Student: The target is PqqD, the pyrroloquinoline quinone biosynthesis peptide chaperone from Pseudonocardia: MREISGDARPRLGPHVRMRPDRATGGYVLLGPETVVVLNQTGHAVLRLCDGERTVDQIVTSLVAGFDGAEEQTIRGQVHDYLARLADRNLVAL

The starting antibody Fv is: VH: EVTLKESGPALVKPTQTLTLTCTFSGFSLSEDGVGVGWIRQPPGKALEWLANIYSNDIKFYNPSLKNRLTISKDTSKNQVVLTMTNMDPVDTATYYCARLKALYIDVWGQGTMVTVSS VL: DIQMTQSPSSLSASVGDRVTITCLASEDIDDALAWYQQKPGKAPKLLIYAASTLESGVPSRFSGSGSGTDYTLTISSLQPEDFATYYCQQYFITPLTFGGGTKVEIK

Predicted complex (target, then binder):
């Protein structure tokens, strides 16, 4: 599993953008030759990936935004999502 | 009612280029988020995705078919065209066009059988 | 590429039986999974998307469940018209990939 520092400042990869998908009501991540369908968690994470927030700050924001959210659970989800997308060059850390 | 119909040759010789046309009704590719794609199924085998095209002319291709595929649309005619170069007997299959929502298929065409043989 | 492994490849069952078909993804697909039904000589038909959401007009005896890498299609009470081959498909990431299919036959 890829390690991700809490100090990393993730952003979308080059030529990668997030778009709403009106047919499904969700979101997709568009790369040059790749499409990823985002679930609610993935959308929430990636909208905070602006290259200025740290992973720790993203986790804090998500914990604050969800009633009853446990930090360790949110941190695990953020780490998993970012690692999978970084492995595909869709997120830069 | 949404329908899609494939048309093109039933028989193609090896090395030739296949051109298939999907003519659809009941929706328009001017609608945001809706796409048309192509899937094939060799006799008795699994389904294989080929290509998608969307209203904004965004296109995605199966990378295993490298540079053999080209997908295009004519929105005014409700048509999508697939071109596949350098056909080989292993490309013998039923070819389906389909409507997509994001990346899953909600309506399939009836399919057209294409045989690649000397 | 995400590999989809379906099991069983075929099964025989009687009308009224509960039928379960399994689809295993080689990596997490975040519930971006569809199930299709294909009768002989016909095009596939969408049954379920988003792992568990029933497409409009599909009988309620069909249901989908699972998460992560493990997904299941269940037919709660098999009917004569349910003879078909069933395919799963992941749509989390391109290239889109399908399971090998499960042929359901009546005894």

Tutor: Every structure and outcome here is a computed prediction, untested by experiment.

Student: I'll number each chain sequentially, marking the binder's heavy and light chains H: and L: and leaving target residues unprefixed. H:Asp32 rests on Arg22, L:Asp30 forms a salt bridge with Arg84, and L:Tyr91 lies against Val37. Are H:D32R, L:D30S and L:Y91D worth making?

Tutor: Probably not; binding is predicted to fall. L:Ser30 trades the salt bridge for a backbone hydrogen bond to Asn39, while H:Arg32 and L:Asp91 only graze the target. Lost charge pairing and lost packing may both contribute.

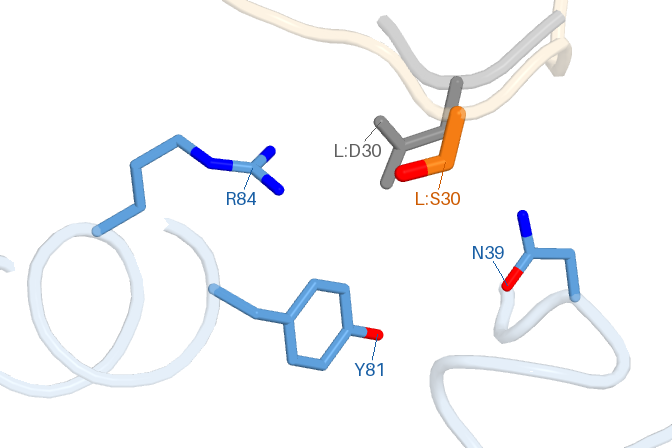
L:D30S near Asn39, Tyr81 and Arg84, with the old side chain gray, the new one orange and target residues blue. Each close-up shows one of several predicted models, with close polar atoms joined by dashes; a bond that most other predictions lack is treated as absent in the text.

Student: Can H:D32E, H:F60V and L:T94I be regarded as beneficial? H:Asp32 touches Arg22, H:Phe60 covers Glu33, Thr34 and Val35, and L:Thr94 hydrogen-bonds to the Val35 backbone.

Tutor: No, they are predicted to be highly detrimental. The candidate has no reliable bound arrangement, so its contacts can't be read. Losing the threonine hydroxyl is one possible cause.

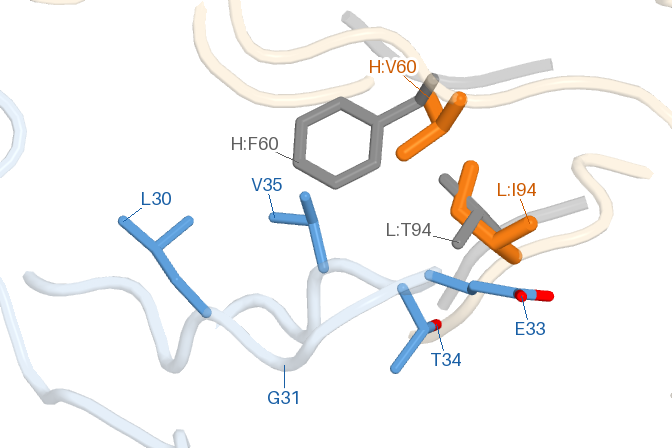
H:F60V and L:T94I beside Glu33, Thr34 and Val35.

Student: Can I order H:N56Y, H:L103F and L:D28N without losing binding? H:Asn56 grazes Arg19, H:Leu103 sits on Val35 and Val37, and L:Asp28 contacts Arg84 near the like-charged Asp80.

Tutor: Yes, binding is expected to hold steady, so the start remains the current lead. H:Tyr56 finds no stable partner, and H:Phe103 covers the same valines. L:Asn28 keeps Arg84 and hydrogen-bonds to Asp80, with no net benefit in this combination.

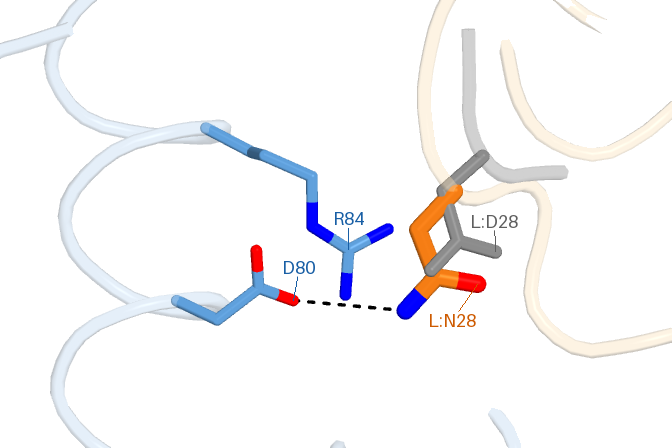
L:D28N beside Asp80 and Arg84.

Student: Are H:K101L, L:E27A, L:F92L and L:I93L tolerated? H:Lys101 touches Ala23, and L:Glu27 pairs with Arg88. L:Phe92 meets Val36 and the Val37 backbone, while L:Ile93 nestles against Thr34, Val36 and Arg88.

Tutor: No, predicted affinity drops steeply, and no dependable complex emerges. Removing a salt bridge while reshaping two adjacent hydrophobic residues may undermine the light chain's fit.

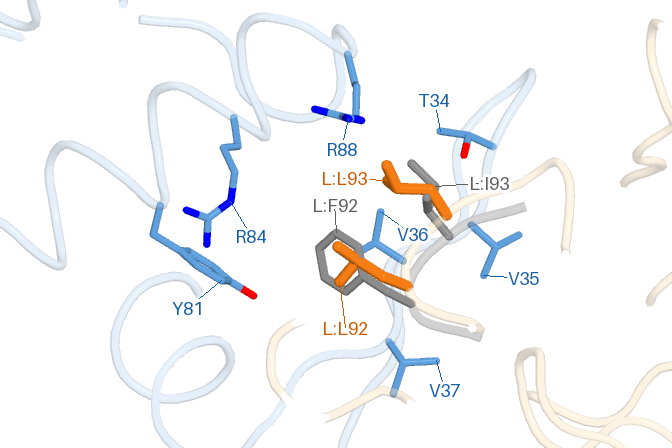
L:I93L and L:F92L near Thr34, Val36, Val37 and Arg88.

Student: I'm thinking about H:N56D, H:I58L and L:F92W. H:Asn56 only brushes Arg19, H:Ile58 skims Arg17 and Leu30, and the L:Phe92 ring rests on Val36. Worth it?

Tutor: Probably, yes. A gain in binding is predicted, and this becomes the current lead. H:Asp56 forms a salt bridge with Arg19, and H:Leu58 settles against Leu30. L:Trp92 keeps Val36 and the backbone bond to Val37, while its larger ring also reaches Arg84 and Arg88. Broad aromatic faces suit arginine side chains, though any of these swaps could contribute.

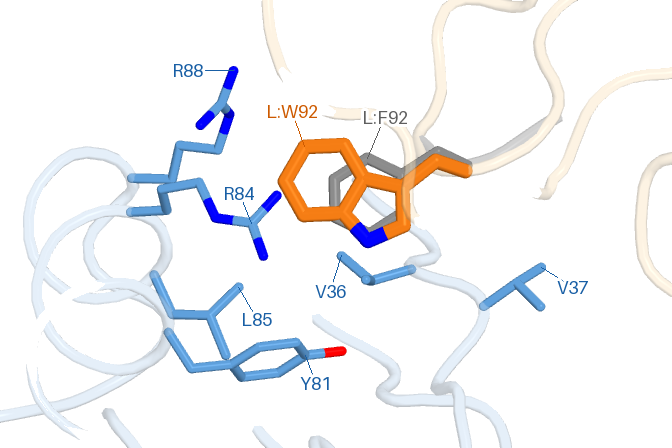
L:F92W among Val36, Val37, Arg84 and Arg88.

Student: Would H:D56S, L:E27T and L:I93F benefit that lead? H:Asp56 pairs with Arg19, L:Glu27 pairs with Arg88, and L:Ile93 contacts Thr34, Val36 and Arg88.

Tutor: No, modelled binding is far poorer, with no trustworthy placement on the target. Two acidic partners for arginines are gone, and phenylalanine may be too bulky for the isoleucine's space.

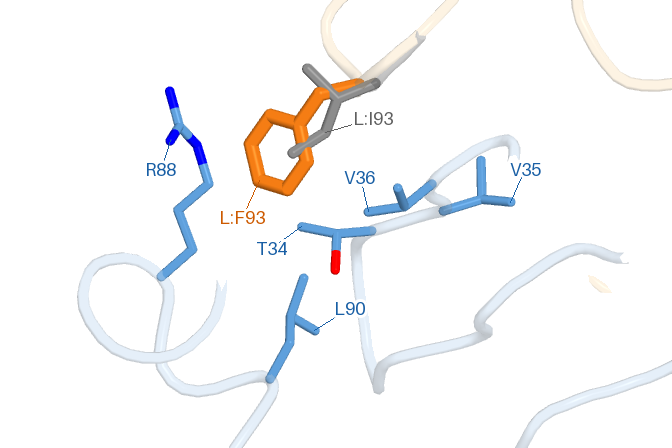
L:I93F near Thr34, Val36 and Arg88.

Student: Could I safely order H:F60Y, H:Y104F and L:D30R? H:Phe60 spans Glu33 to Val35, and H:Tyr104 grazes Thr24. In the current lead, L:Asp30 touches Asn39, hydrogen-bonds to Tyr81 and pairs with Arg84.

Tutor: Yes, predicted binding is about the same, so the lead stays. Both aromatic swaps preserve their contacts. L:Arg30 lies along Asn39 and Tyr81 and pairs with Asp80 instead. That bridge may offset the Arg84 contacts lost here and at L:Asp28 and L:Trp92.

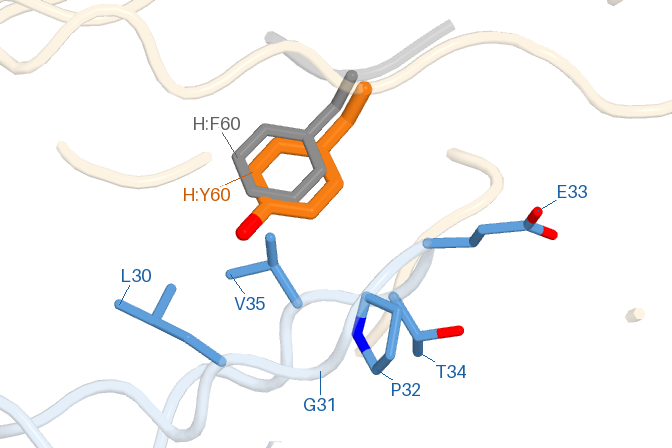
H:F60Y over Glu33, Thr34 and Val35.

Student: Does affinity survive H:D56I, H:F60M, H:L103Y and L:D30S? H:Asp56 and L:Asp30 pair with Arg19 and Arg84 respectively, H:Phe60 covers Glu33 to Val35, and H:Leu103 meets Val35 and Val37.

Tutor: No, a large loss is predicted. H:Tyr103 adds Val28, but H:Ile56 has no lasting contact, H:Met60 retains only Val35, and L:Ser30 merely hydrogen-bonds to Arg84. L:Trp92 also shifts from Arg88 to Leu85. The added packing probably can't repay two lost salt bridges.

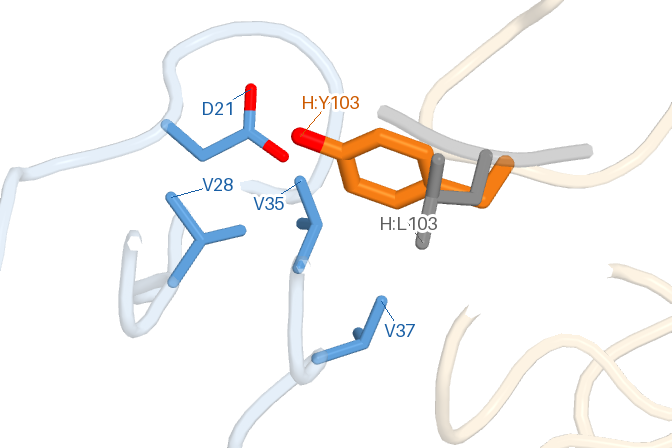
H:L103Y beside Val28, Val35 and Val37.

Student: Is it worth trying H:D32E, H:K101E, H:A102L and L:W92F? H:Asp32 now pairs with Arg22, H:Lys101 touches Ala23, and H:Ala102 scarcely reaches Asp21, Ala23, Thr24 and Val37. L:Trp92 covers Val36, Arg84 and Arg88.

Tutor: Probably not; binding is expected to weaken. H:Glu32 keeps the bridge and H:Leu102 fits against Asp21, Thr24 and Val37, but H:Glu101 hardly meets Ala23 and L:Phe92 loses both arginines. The smaller ring is a plausible cause, as is the charge reversal.

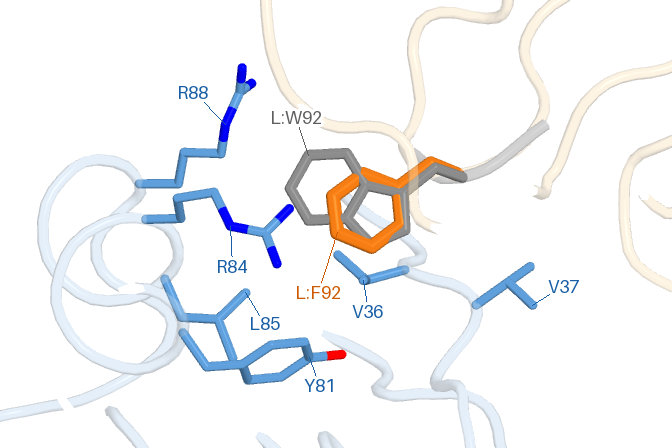
L:W92F near Val36, Arg84 and Arg88.

Student: Are H:K101F, L:E27D and L:D30E beneficial? H:Lys101 rests on Ala23, L:Glu27 pairs with Arg88, and L:Asp30 engages Asn39, Tyr81 and Arg84.

Tutor: No, they are predicted to be inconsequential and aren't carried forward. H:Phe101 still meets Ala23, and both acids keep their arginines. L:Glu30 hydrogen-bonds to Asn39, while L:Trp92 exchanges Arg84 for Leu85. These acidic positions seem to accept either side-chain length.

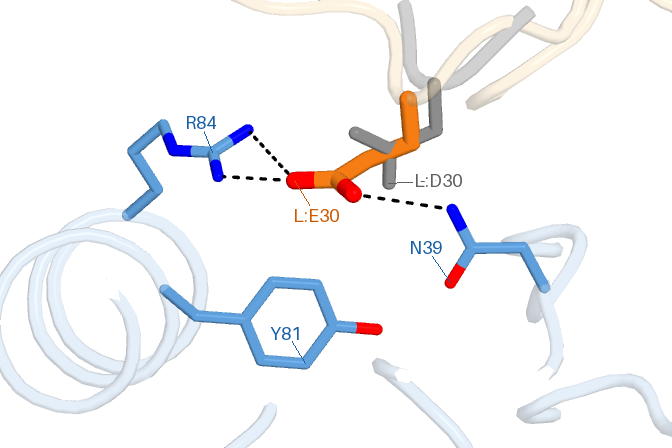
L:D30E beside Asn39, Tyr81 and Arg84.

Student: Can I order H:G33I, H:L103I and L:D30M without worry? H:Gly33 skims Asp21 and Ala23, H:Leu103 covers Val35 and Val37, and L:Asp30 bonds to Tyr81 and Arg84.

Tutor: No, computed binding drops. H:Ile33 gains packing against Arg19 and Asp21, but neighbouring H:Asp32 loses Arg22. H:Ile103 keeps both valines, and L:Met30 only leans on Tyr81. Trading charge pairs for nonpolar contact probably hurts, even though L:Glu27 picks up Arg84.

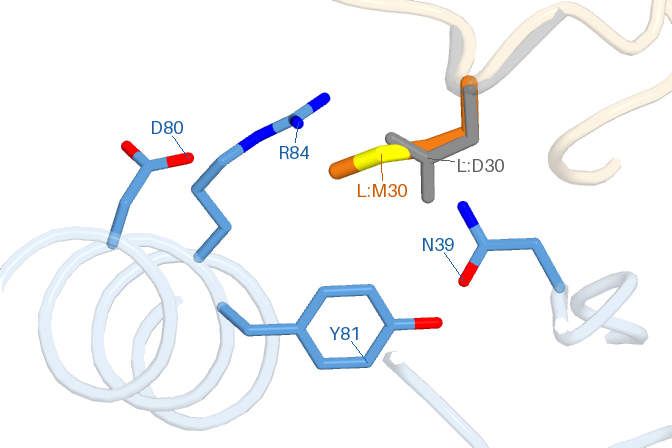
L:D30M near Asn39, Asp80, Tyr81 and Arg84.

Student: Are H:F60H, H:L103I and L:T94E tolerated? H:Phe60 lies over Glu33 to Val35, H:Leu103 touches Val35 and Val37, and L:Thr94 both rests on Val35 and bonds to its backbone.

Tutor: No, predicted affinity falls sharply. H:His60 gives up Val35 and hydrogen-bonds to the Thr34 backbone, while H:Ile103 and L:Glu94 keep their contacts. L:Ile93 loses Thr34, but other contacts appear, so these changes don't explain so large a fall. Burying a charge beside Val35 might.

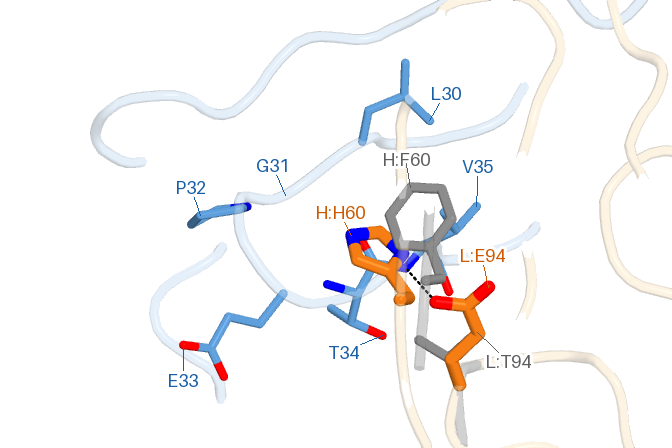
H:F60H and L:T94E around Glu33, Thr34 and Val35.

Student: Would H:F60L, H:A102L and L:L96I be worthwhile? H:Phe60 spans Glu33 to Val35, H:Ala102 only brushes Asp21, Ala23, Thr24 and Val37, and L:Leu96 has no consistent target contact.

Tutor: Probably, yes. Stronger binding is predicted, making this the current lead. H:Leu60 keeps only Val35, and L:Ile96 stays off the target. H:Leu102 presses against Asp21, Thr24 and Val37, while H:Lys101 moves to Thr24. Filling the space beside alanine plausibly helps, although the same swap appeared in an earlier losing candidate, where its companions may have masked it.

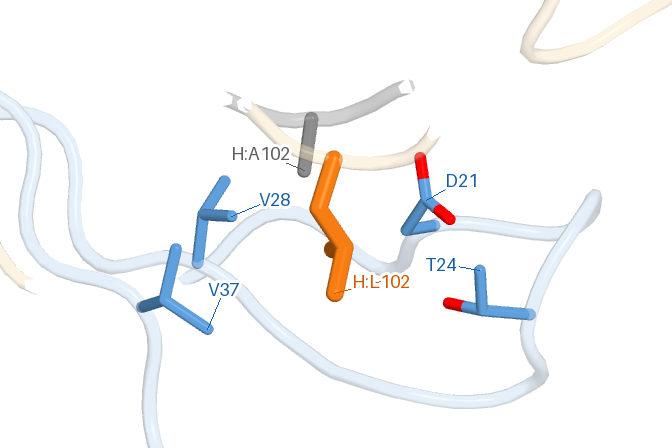
H:A102L among Asp21, Thr24, Val28 and Val37.

Student: Do H:V34E, H:L60F, H:K101R and L:D28E help engage the target? H:Val34 has no regular partner, H:Leu60 touches Val35, H:Lys101 touches Thr24, and L:Asp28 now pairs with Arg84.

Tutor: Yes, they are predicted to be beneficial, and all join the current lead. H:Phe60 regains Glu33, and H:Arg101 spans Ala23 and Thr24. L:Glu28 keeps the bridge despite sitting near Asp80, while H:Glu34 makes no stable contact. Broader packing may explain the gain, but no swap is isolated.

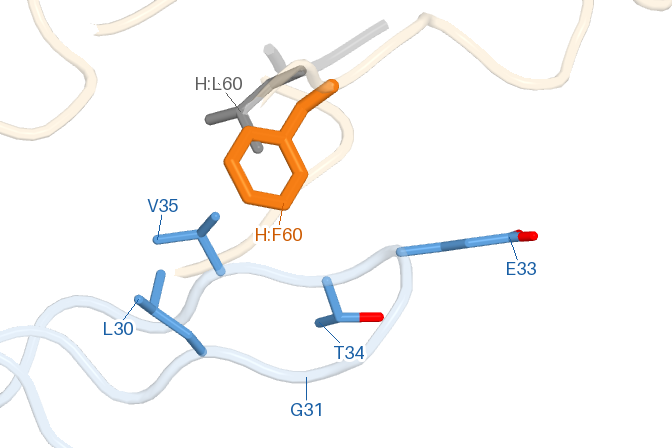
H:L60F beside Glu33, Thr34 and Val35.

Student: Could I order H:R101I, L:D30Q and L:W92V and keep binding? H:Arg101 covers Ala23 and Thr24, L:Asp30 pairs with Arg84, and L:Trp92 lies against Val36, Arg84 and Arg88.

Tutor: No, binding is expected to drop heavily. H:Ile101 keeps only Ala23, L:Gln30 touches just Asn39 and Tyr81, and L:Val92 retains only its backbone bond to Val37. L:Glu28 loses Arg84 too, so much of the grip on that target helix seems to go.

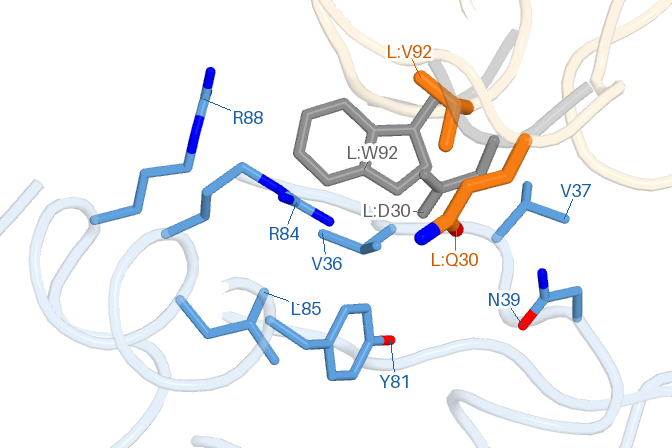
L:W92V and L:D30Q near Val36, Asn39, Tyr81, Arg84 and Arg88.

Student: Is affinity preserved with H:D56I, H:F60N, H:R101N and L:I93V? H:Asp56 pairs with Arg19, H:Phe60 covers Glu33 and Val35, H:Arg101 meets Ala23 and Thr24, and L:Ile93 touches Thr34, Val36 and Arg88.

Tutor: No, modelled affinity is much lower. H:Ile56 touches Arg19 without a salt bridge, both asparagines hardly reach the target, and L:Val93 loses Thr34. These losses probably add up.

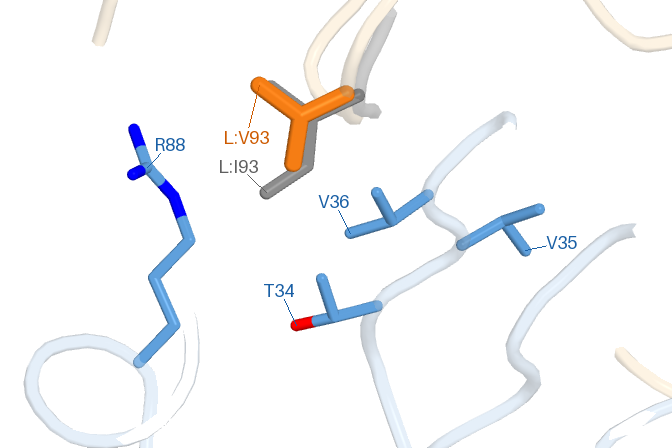
L:I93V beside Thr34, Val36 and Arg88.

Student: Which design comes out best overall?

Tutor: The current lead, predicted to bind far better than the start. It carries H:V34E, H:N56D, H:I58L, H:K101R, H:A102L, L:D28E, L:F92W and L:L96I: VH: EVTLKESGPALVKPTQTLTLTCTFSGFSLSEDGEGVGWIRQPPGKALEWLANIYSDDLKFYNPSLKNRLTISKDTSKNQVVLTMTNMDPVDTATYYCARLRLLYIDVWGQGTMVTVSS VL: DIQMTQSPSSLSASVGDRVTITCLASEEIDDALAWYQQKPGKAPKLLIYAASTLESGVPSRFSGSGSGTDYTLTISSLQPEDFATYYCQQYWITPITFGGGTKVEIK

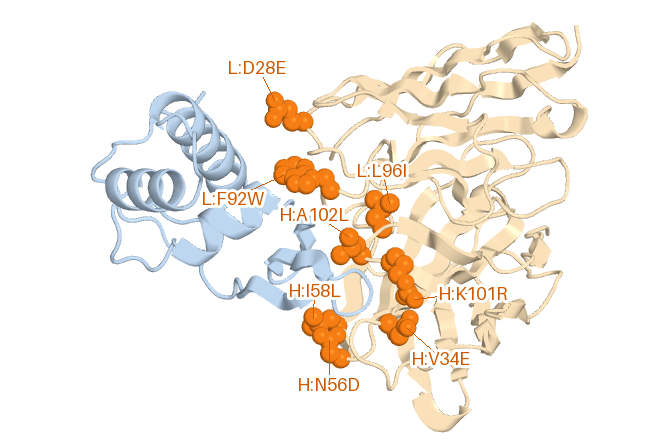
The final complex, with the target pale blue, the binder pale orange and side chains that differ from the start as orange spheres.

Student: So what does this target want from a binder?

Tutor: The predictions favor a hydrophobic centre flanked by acids, though swaps always come in groups, so individual roles are inferred. Light-chain CDR3 pairs its backbone with the Val35 to Val37 strand. There it does best with the large ring of L:Trp92, the branched L:Ile93 and the small, hydroxyl-bearing L:Thr94. The heavy chain adds nonpolar cover through H:Leu58, H:Leu102, H:Leu103 and H:Phe60, where tyrosine or leucine also seems acceptable. H:Arg101 reaches the loop at Ala23 and Thr24.

Around that centre, they favor H:Asp56 for Arg19, L:Glu27 for Arg88, and L:Glu28 and L:Asp30 for Arg84. Glutamate can apparently replace L:Asp30, as can an arginine that pairs with Asp80. They argue against uncharged replacements for H:Asp56, L:Glu27 or L:Asp30, and against shrinking L:Trp92. Every candidate that alters L:Ile93 or L:Thr94 is predicted to bind far worse, so those are best left alone.